# Side-chain swaps in a minibinder for a bacterial DUF2188 protein

The site on this bacterial DUF2188 domain-containing protein poses a mixed chemical problem. Its helices present small and branched nonpolar side chains among acidic and basic ones, so a binder has to cover greasy surface while accommodating charges of both signs.

Target sequence: MPWTKKEYPVSLKNFMAPVRNKAIDIANALLAEGTEEQRAIAIATAKAEEWASNRGIKVRKDNAPEVKK

Starting minibinder, 92 residues: NDDDDDDAGADDGPATAAERAFAARIVREAVREVRPRAGAMSRDELFIPLINLAISLAEERDDGTMSSRSRRRIIRAMVRFVRAEIRRIKSQ

In silico complex, binder last:
Amino acid sequence: MPWTKKEYPVSLKNFMAPVRNKAIDIANALLAEGTEEQRAIAIATAKAEEWASNRGIKVRKDNAPEVKK
Amino acid sequence: NDDDDDDAGADDGPATAAERAFAARIVREAVREVRPRAGAMSRDELFIPLINLAISLAEERDDGTMSSRSRRRIIRAMVRFVRAEIRRIKSQ
Repeated sequence: MPWTKKEYPVSLKNFMAPVRNKAIDIANALLAEGTEEQRAIAIATAKAEEWASNRGIKVRKDNAPEVKK
Repeated sequence: NDDDDDDAGADDGPATAAERAFAARIVREAVREVRPRAGAMSRDELFIPLINLAISLAEERDDGTMSSRSRRRIIRAMVRFVRAEIRRIKSQ
């Protein structure tokens, strides 16, 4: 079952929405073609962060859990 | 307000000829970069470097006009091309 804006891996919760949605798109494409879930999430996360950083887009929320500190 | 049901979760449809051509070009470029070391790598070891490089190259070649639906179709096409290239590399 593909990820959605409402149902996505908890590891994406701290992303700003544009970054999270980018990661969801990448992960779903990888899953649809047979990539295992943990691998798909890891690739998608890294590439969404790279995409955002290259464009000066804020990656993570300011009020994220302690992990952000 | 089920924004994911409009596009996501459903089949985005087949990639256009342009999207497939773009995906194929990107994958060929990624394979060119990895091929010198591919003989020492298993099928499993080849997938991650190839797909990571392909996604990075696609974002680099994108002039900012690619829609989310088009991006999803291109990535799926790239995964298929990467898997096909791995089969060719390791079938020898």

Binder helix 2 initially lies against target K22, I26, R39, I43, K47, E50 and W51. Helix 3 follows the stretch from target K22 to E33. Each design is made from the running best and compared with it, and swaps always name binder residues. All structures and binding changes come from a prediction model's assessment of each interface, not from measurement.

## 1. S56A

Binder S56, in helix 2, hydrogen-bonds to target K47 and E50. With alanine here, predicted binding is much weaker, and the model finds no reliable placement for the binder. Alanine lacks only the hydroxyl, so those hydrogen bonds probably help anchor helix 2.

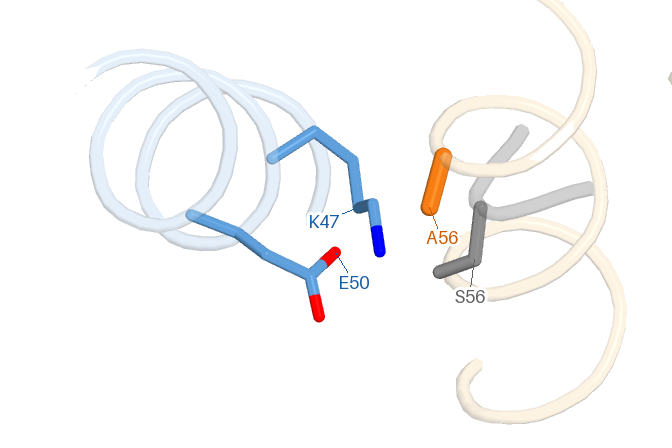
S56A beside target K47 and E50, with the old side chain gray, the new one orange and target residues blue. These views use one predicted model apiece and draw its polar contacts as dashes; the text goes by what most predictions agree on, which may be fewer bonds.

## 2. N1K/I51W

Binder N1, at the terminus, has no lasting target contact, while I51 in helix 2 rests against target I43. The design scores far below the running best, and its docking is uncertain. Tryptophan may be too bulky here, although the terminal swap is not tested separately.

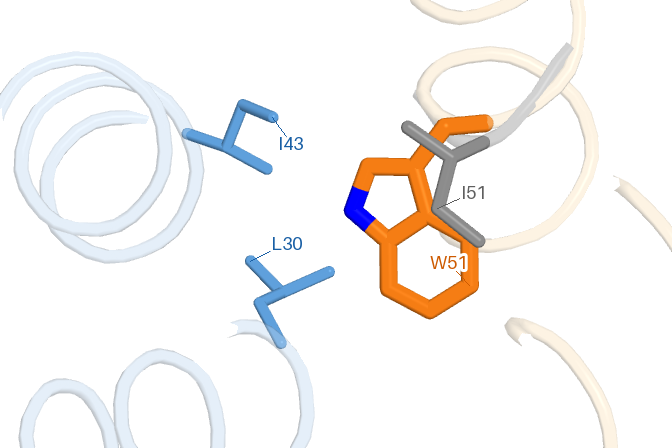
I51W, overlaid on the earlier pose, near target L30 and I43.

## 3. S68F/R71E

In helix 3, binder S68 grazes target D25, and R71 lies against target K22, bringing two positive charges together. Predicted binding is essentially unchanged. E71 forms a salt bridge with target K22, while F68 still only brushes D25. The contacts do not explain why the better charge match brings no gain.

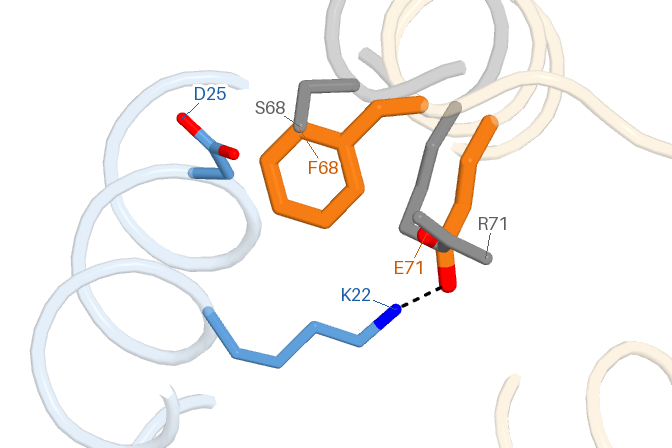
S68F and R71E with target K22 and D25.

## 4. I75K/R76Q

Binder I75 covers target I26 and A29. Its helix 3 neighbor R76 lies across target A29 and A32 and forms a salt bridge with E33. This design ranks far worse and has no dependable binding geometry. Placing a charge on nonpolar surface and removing an ion pair could both contribute.

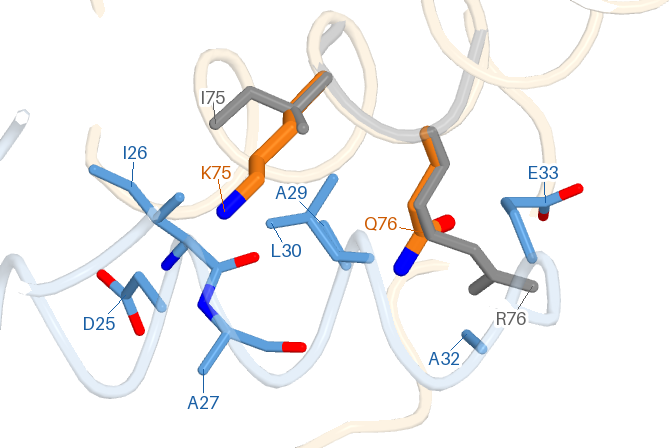
I75K and R76Q, overlaid on the earlier pose, near target I26, A29, A32 and E33.

## 5. N52S/E59Q

In helix 2, binder N52 contacts target K47 and makes a backbone hydrogen bond with it, while E59 pairs with target K22 and touches W51. The design ranks about level with the running best, which is retained.

The binder shifts: the backbone hydrogen bond moves to target K22, Q59 keeps only marginal contacts, and binder S56 loses its bond to target K47. New packing of binder F47 against target L30 and E33 may help offset the losses.

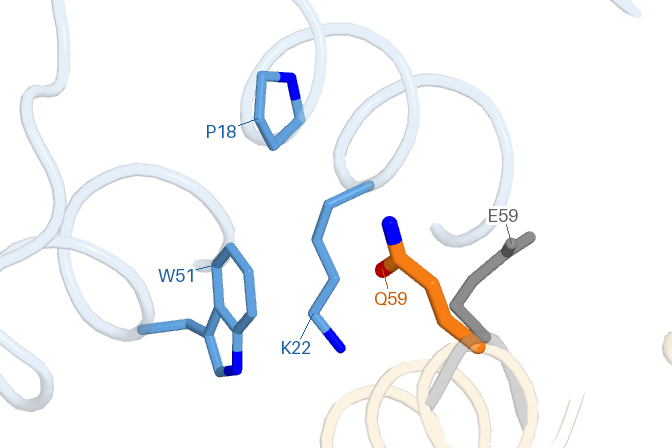
E59Q near target P18, K22 and W51, with the old binder overlaid on the new pose.

## 6. G9N/R76E

Binder G9 lies in a loop with no persistent target contact, whereas R76 pairs with target E33. Predicted binding is reduced, and the binder's position becomes uncertain. Charge reversal is the likelier cause, since it puts one carboxylate beside another.

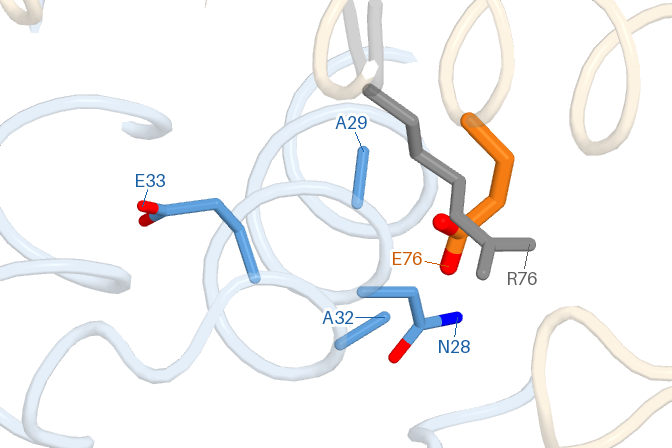
R76E near target A29, A32 and E33.

## 7. F47L/R80W

Binder F47, in helix 2, lightly touches target T35, and R80, in helix 3, lies against target E33 in a salt bridge. The design scores far below the running best, with no convincing arrangement of the complex. A bulky neutral ring may suit target E33 poorly, but the loss of the phenylalanine could also matter.

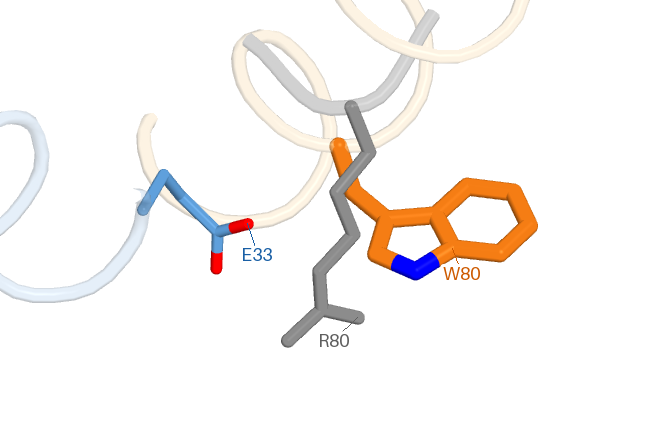
R80W beside target E33.

## 8. G9L

This swap concerns only binder G9, the loop residue without a regular target partner. Predicted binding is about the same, so the starting design remains the running best. L9 also forms no lasting contact. This tolerance supports, without proving, the idea that R76E causes the loss in design 6.

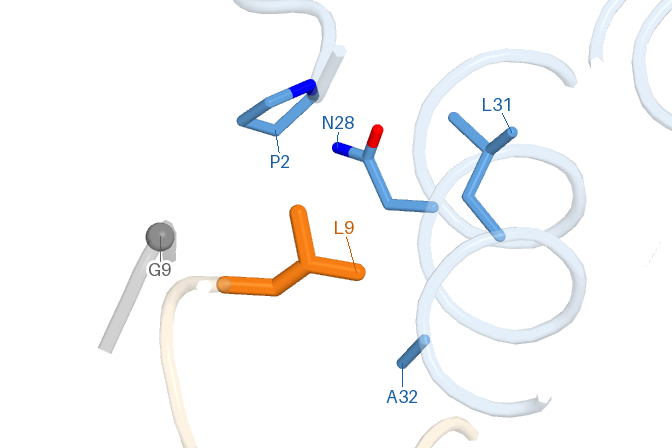
G9L with target P2, N28, L31 and A32, with the old binder overlaid on the new pose.

## 9. R71E

Binder R71 sits against the positively charged target K22. With this swap alone, predicted binding is improved, and the design becomes the running best. E71 forms a salt bridge with target K22, although it also approaches the acidic D25. Relief of the repulsion between positive charges plausibly helps, and the comparison suggests that S68F cancels the benefit in design 3.

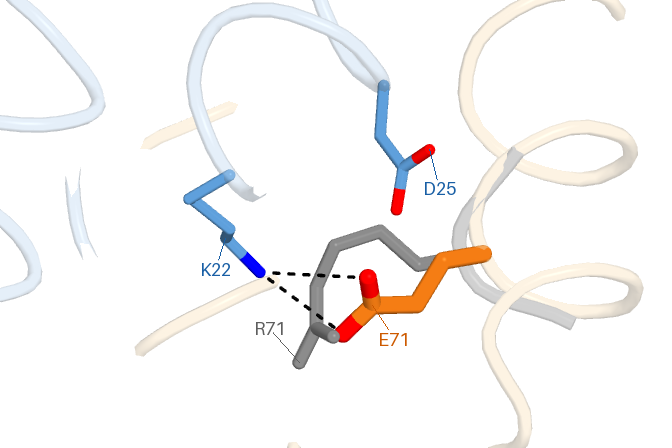
R71E near target K22 and D25.

## 10. R72K/R83L

In helix 3, binder R72 contacts target D25 through a salt bridge, and R83 hydrogen-bonds to the backbone of target E33. The design ranks worse. K72 preserves its ion pair, but L83 cannot donate a side-chain hydrogen bond, and binder R76 loses its salt bridge to E33. The weakened network around target E33 is the likelier explanation.

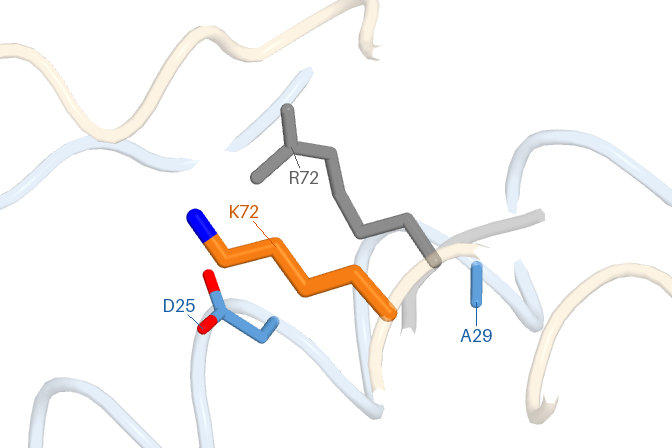
R72K with target D25 and A29.

## 11. F47A/R76E

Binder F47 brushes target T35 and I43, while R76 spans target A29, A32 and E33. Predicted binding is much weaker, and the model cannot place the binder with confidence. Repulsion from target E33 probably contributes again. The drop exceeds that in design 6, hinting that the F47 ring matters, although the parent designs differ.

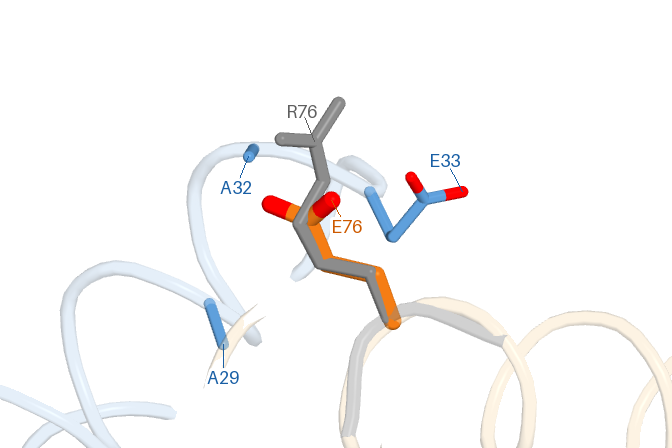
R76E, overlaid on the earlier pose, near target A29, A32 and E33.

## 12. N52Q/R76H

Binder N52 rests against target K47, and R76 reaches over target A29 and A32 to E33. The design scores below the running best. Q52 retains the contacts with target K47 and adds I43. H76 still touches target A29 but loses A32 and exchanges the salt bridge for a hydrogen bond. The shorter, largely neutral histidine may be a poor substitute for arginine.

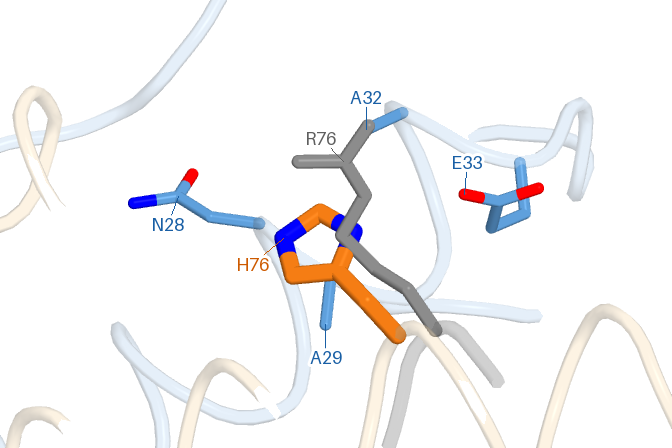
R76H beside target A29, A32 and E33.

## 13. I51H/E59R

Binder I51 now makes only glancing contact with target L30 and I43, while E59 pairs with target K22 and touches W51. The design ranks far worse and yields no trustworthy complex. Arginine would face the basic target K22 and R55, and histidine brings polarity to a nonpolar patch, so either swap could be responsible.

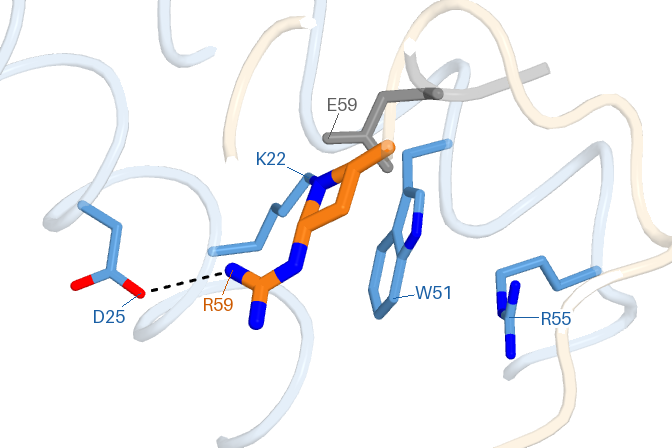
E59R near target K22, W51 and R55.

## 14. I75F/R80K

Binder I75 contacts target I26 and A29, and R80 forms a salt bridge with target E33. Predicted binding is stronger, and both swaps pass into the running best.

F75 lies against target D25 and I26, while K80 touches E33 without the salt bridge. Elsewhere, binder F47 gains contact with target L30, and binder D5 pairs with target K5. Better nonpolar packing may explain the gain, but neither swap is isolated.

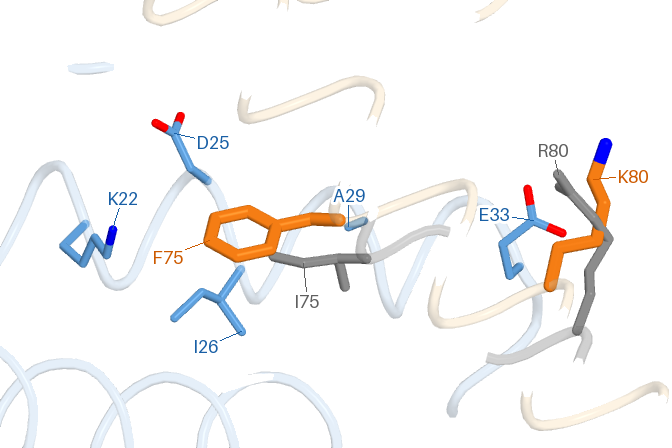
I75F and R80K with target D25, I26, A29 and E33.

## 15. E59Q/E71N

Binder E59 and E71 both form salt bridges with target K22. E59 also touches target W51 and makes a backbone hydrogen bond with R55, while E71 lies near the like-charged D25. The design scores above the running best and replaces it.

Q59 stays against target K22 and W51, keeps the bond with R55, and adds one to the backbone of K47. Binder D62 gains a backbone hydrogen bond with target R55, while N71 has no stable contact and the binder D5 ion pair disappears. The new bonds may outweigh the lost salt bridges. The result also suggests that R71E helps mainly by removing arginine.

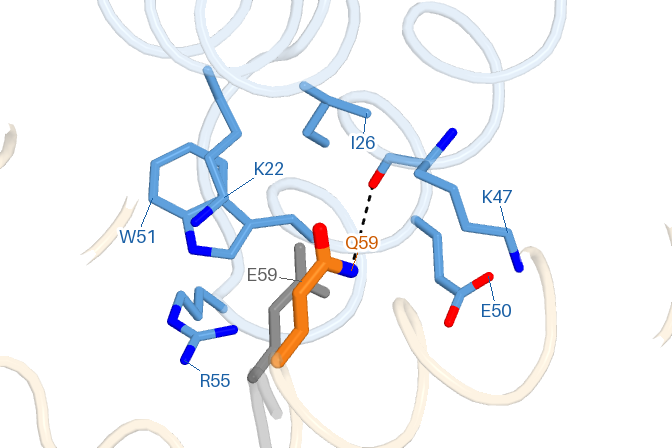
E59Q with target K22, K47, W51 and R55.

## 16. S68H/F75L

Binder S68 skims target D25, and F75 now rests against target K22 and I26. Predicted binding is improved, making this the running best. H68 remains peripheral, L75 contacts target D25 and I26, and binder F47 loses its contact with target L30. Leucine may fit the target helix more comfortably, although the contacts do not clearly explain the gain.

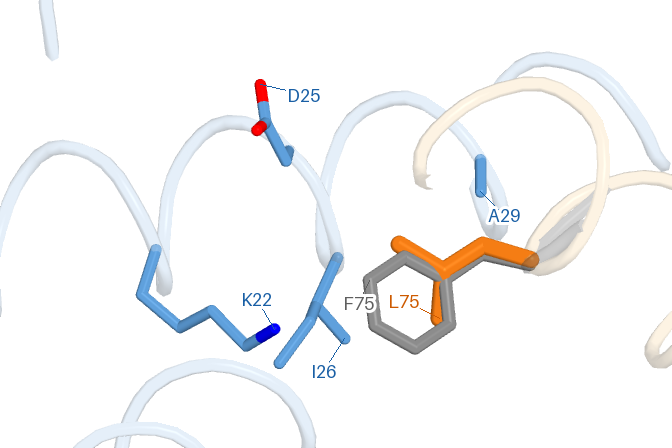
F75L near target K22, D25, I26 and A29.

## 17. N52T/L75I

Binder N52 contacts target K47, and L75 covers target D25 and I26. Predicted binding is much weaker. T52 keeps the contacts with target K47 and adds I43, while I75 moves toward A29. Binder D62 and R83 lose hydrogen bonds with target R55 and T35, respectively, and binder V79 leaves target L30. Both new residues branch at the beta carbon, which may disturb how the helices seat, though their effects cannot be separated.

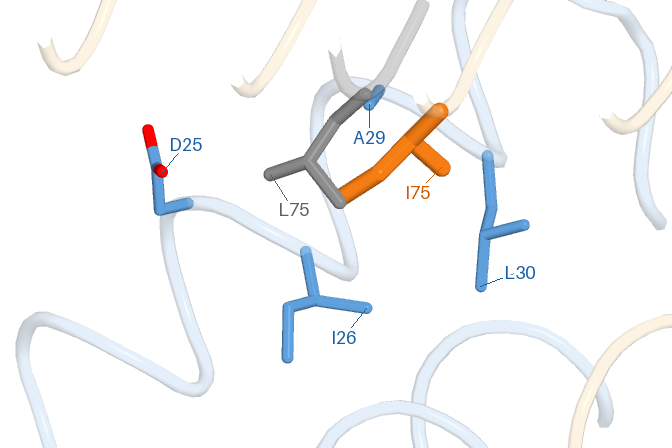
L75I with target D25, I26, A29 and L30.

## What the target wants from a binder

Design 16 is the overall best, carrying E59Q/S68H/R71N/I75L/R80K relative to the start. It ranks far better than the starting design and has a confidently predicted interface.

Final sequence: NDDDDDDAGADDGPATAAERAFAARIVREAVREVRPRAGAMSRDELFIPLINLAISLAQERDDGTMSHRSNRRILRAMVKFVRAEIRRIKSQ

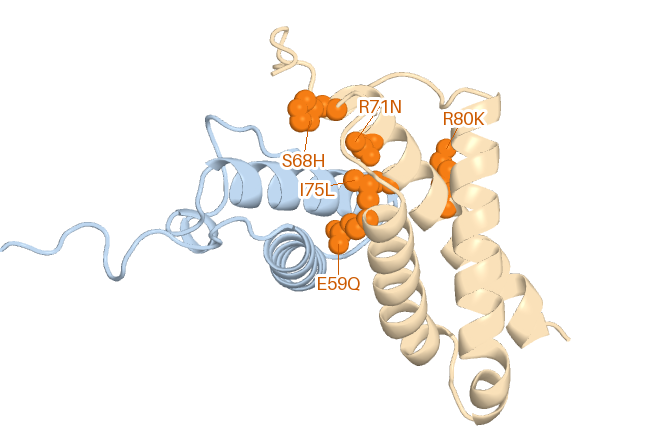
The final complex, with the target pale blue, the binder pale orange and side chains that differ from the start as orange spheres.

Along helix 2, the predictions favor a small hydrogen-bonding residue, binder S56, facing target K47 and E50. This is the clearest requirement from a single swap. Binder N52 lies against target K47, the neutral Q59 meets W51, and loop residue D62 bonds with R55. Binder I48 and I55, never varied, provide nonpolar contact with target I43 and I26, respectively.

Along helix 3, the predictions favor nonpolar side chains over target I26 and L30, supplied by binder L75 and V79. Long basic side chains suit the acidic residues: binder R72 meets target D25, and binder R76, K80 and R83 surround target E33.

The predictions argue against losing the binder S56 hydroxyl or placing arginine near target K22. With less certainty, because the swaps come in pairs, they also disfavor replacing binder R76, F47 or I51, putting a charge at position 75, and using hydrophobic side chains at positions 80 and 83.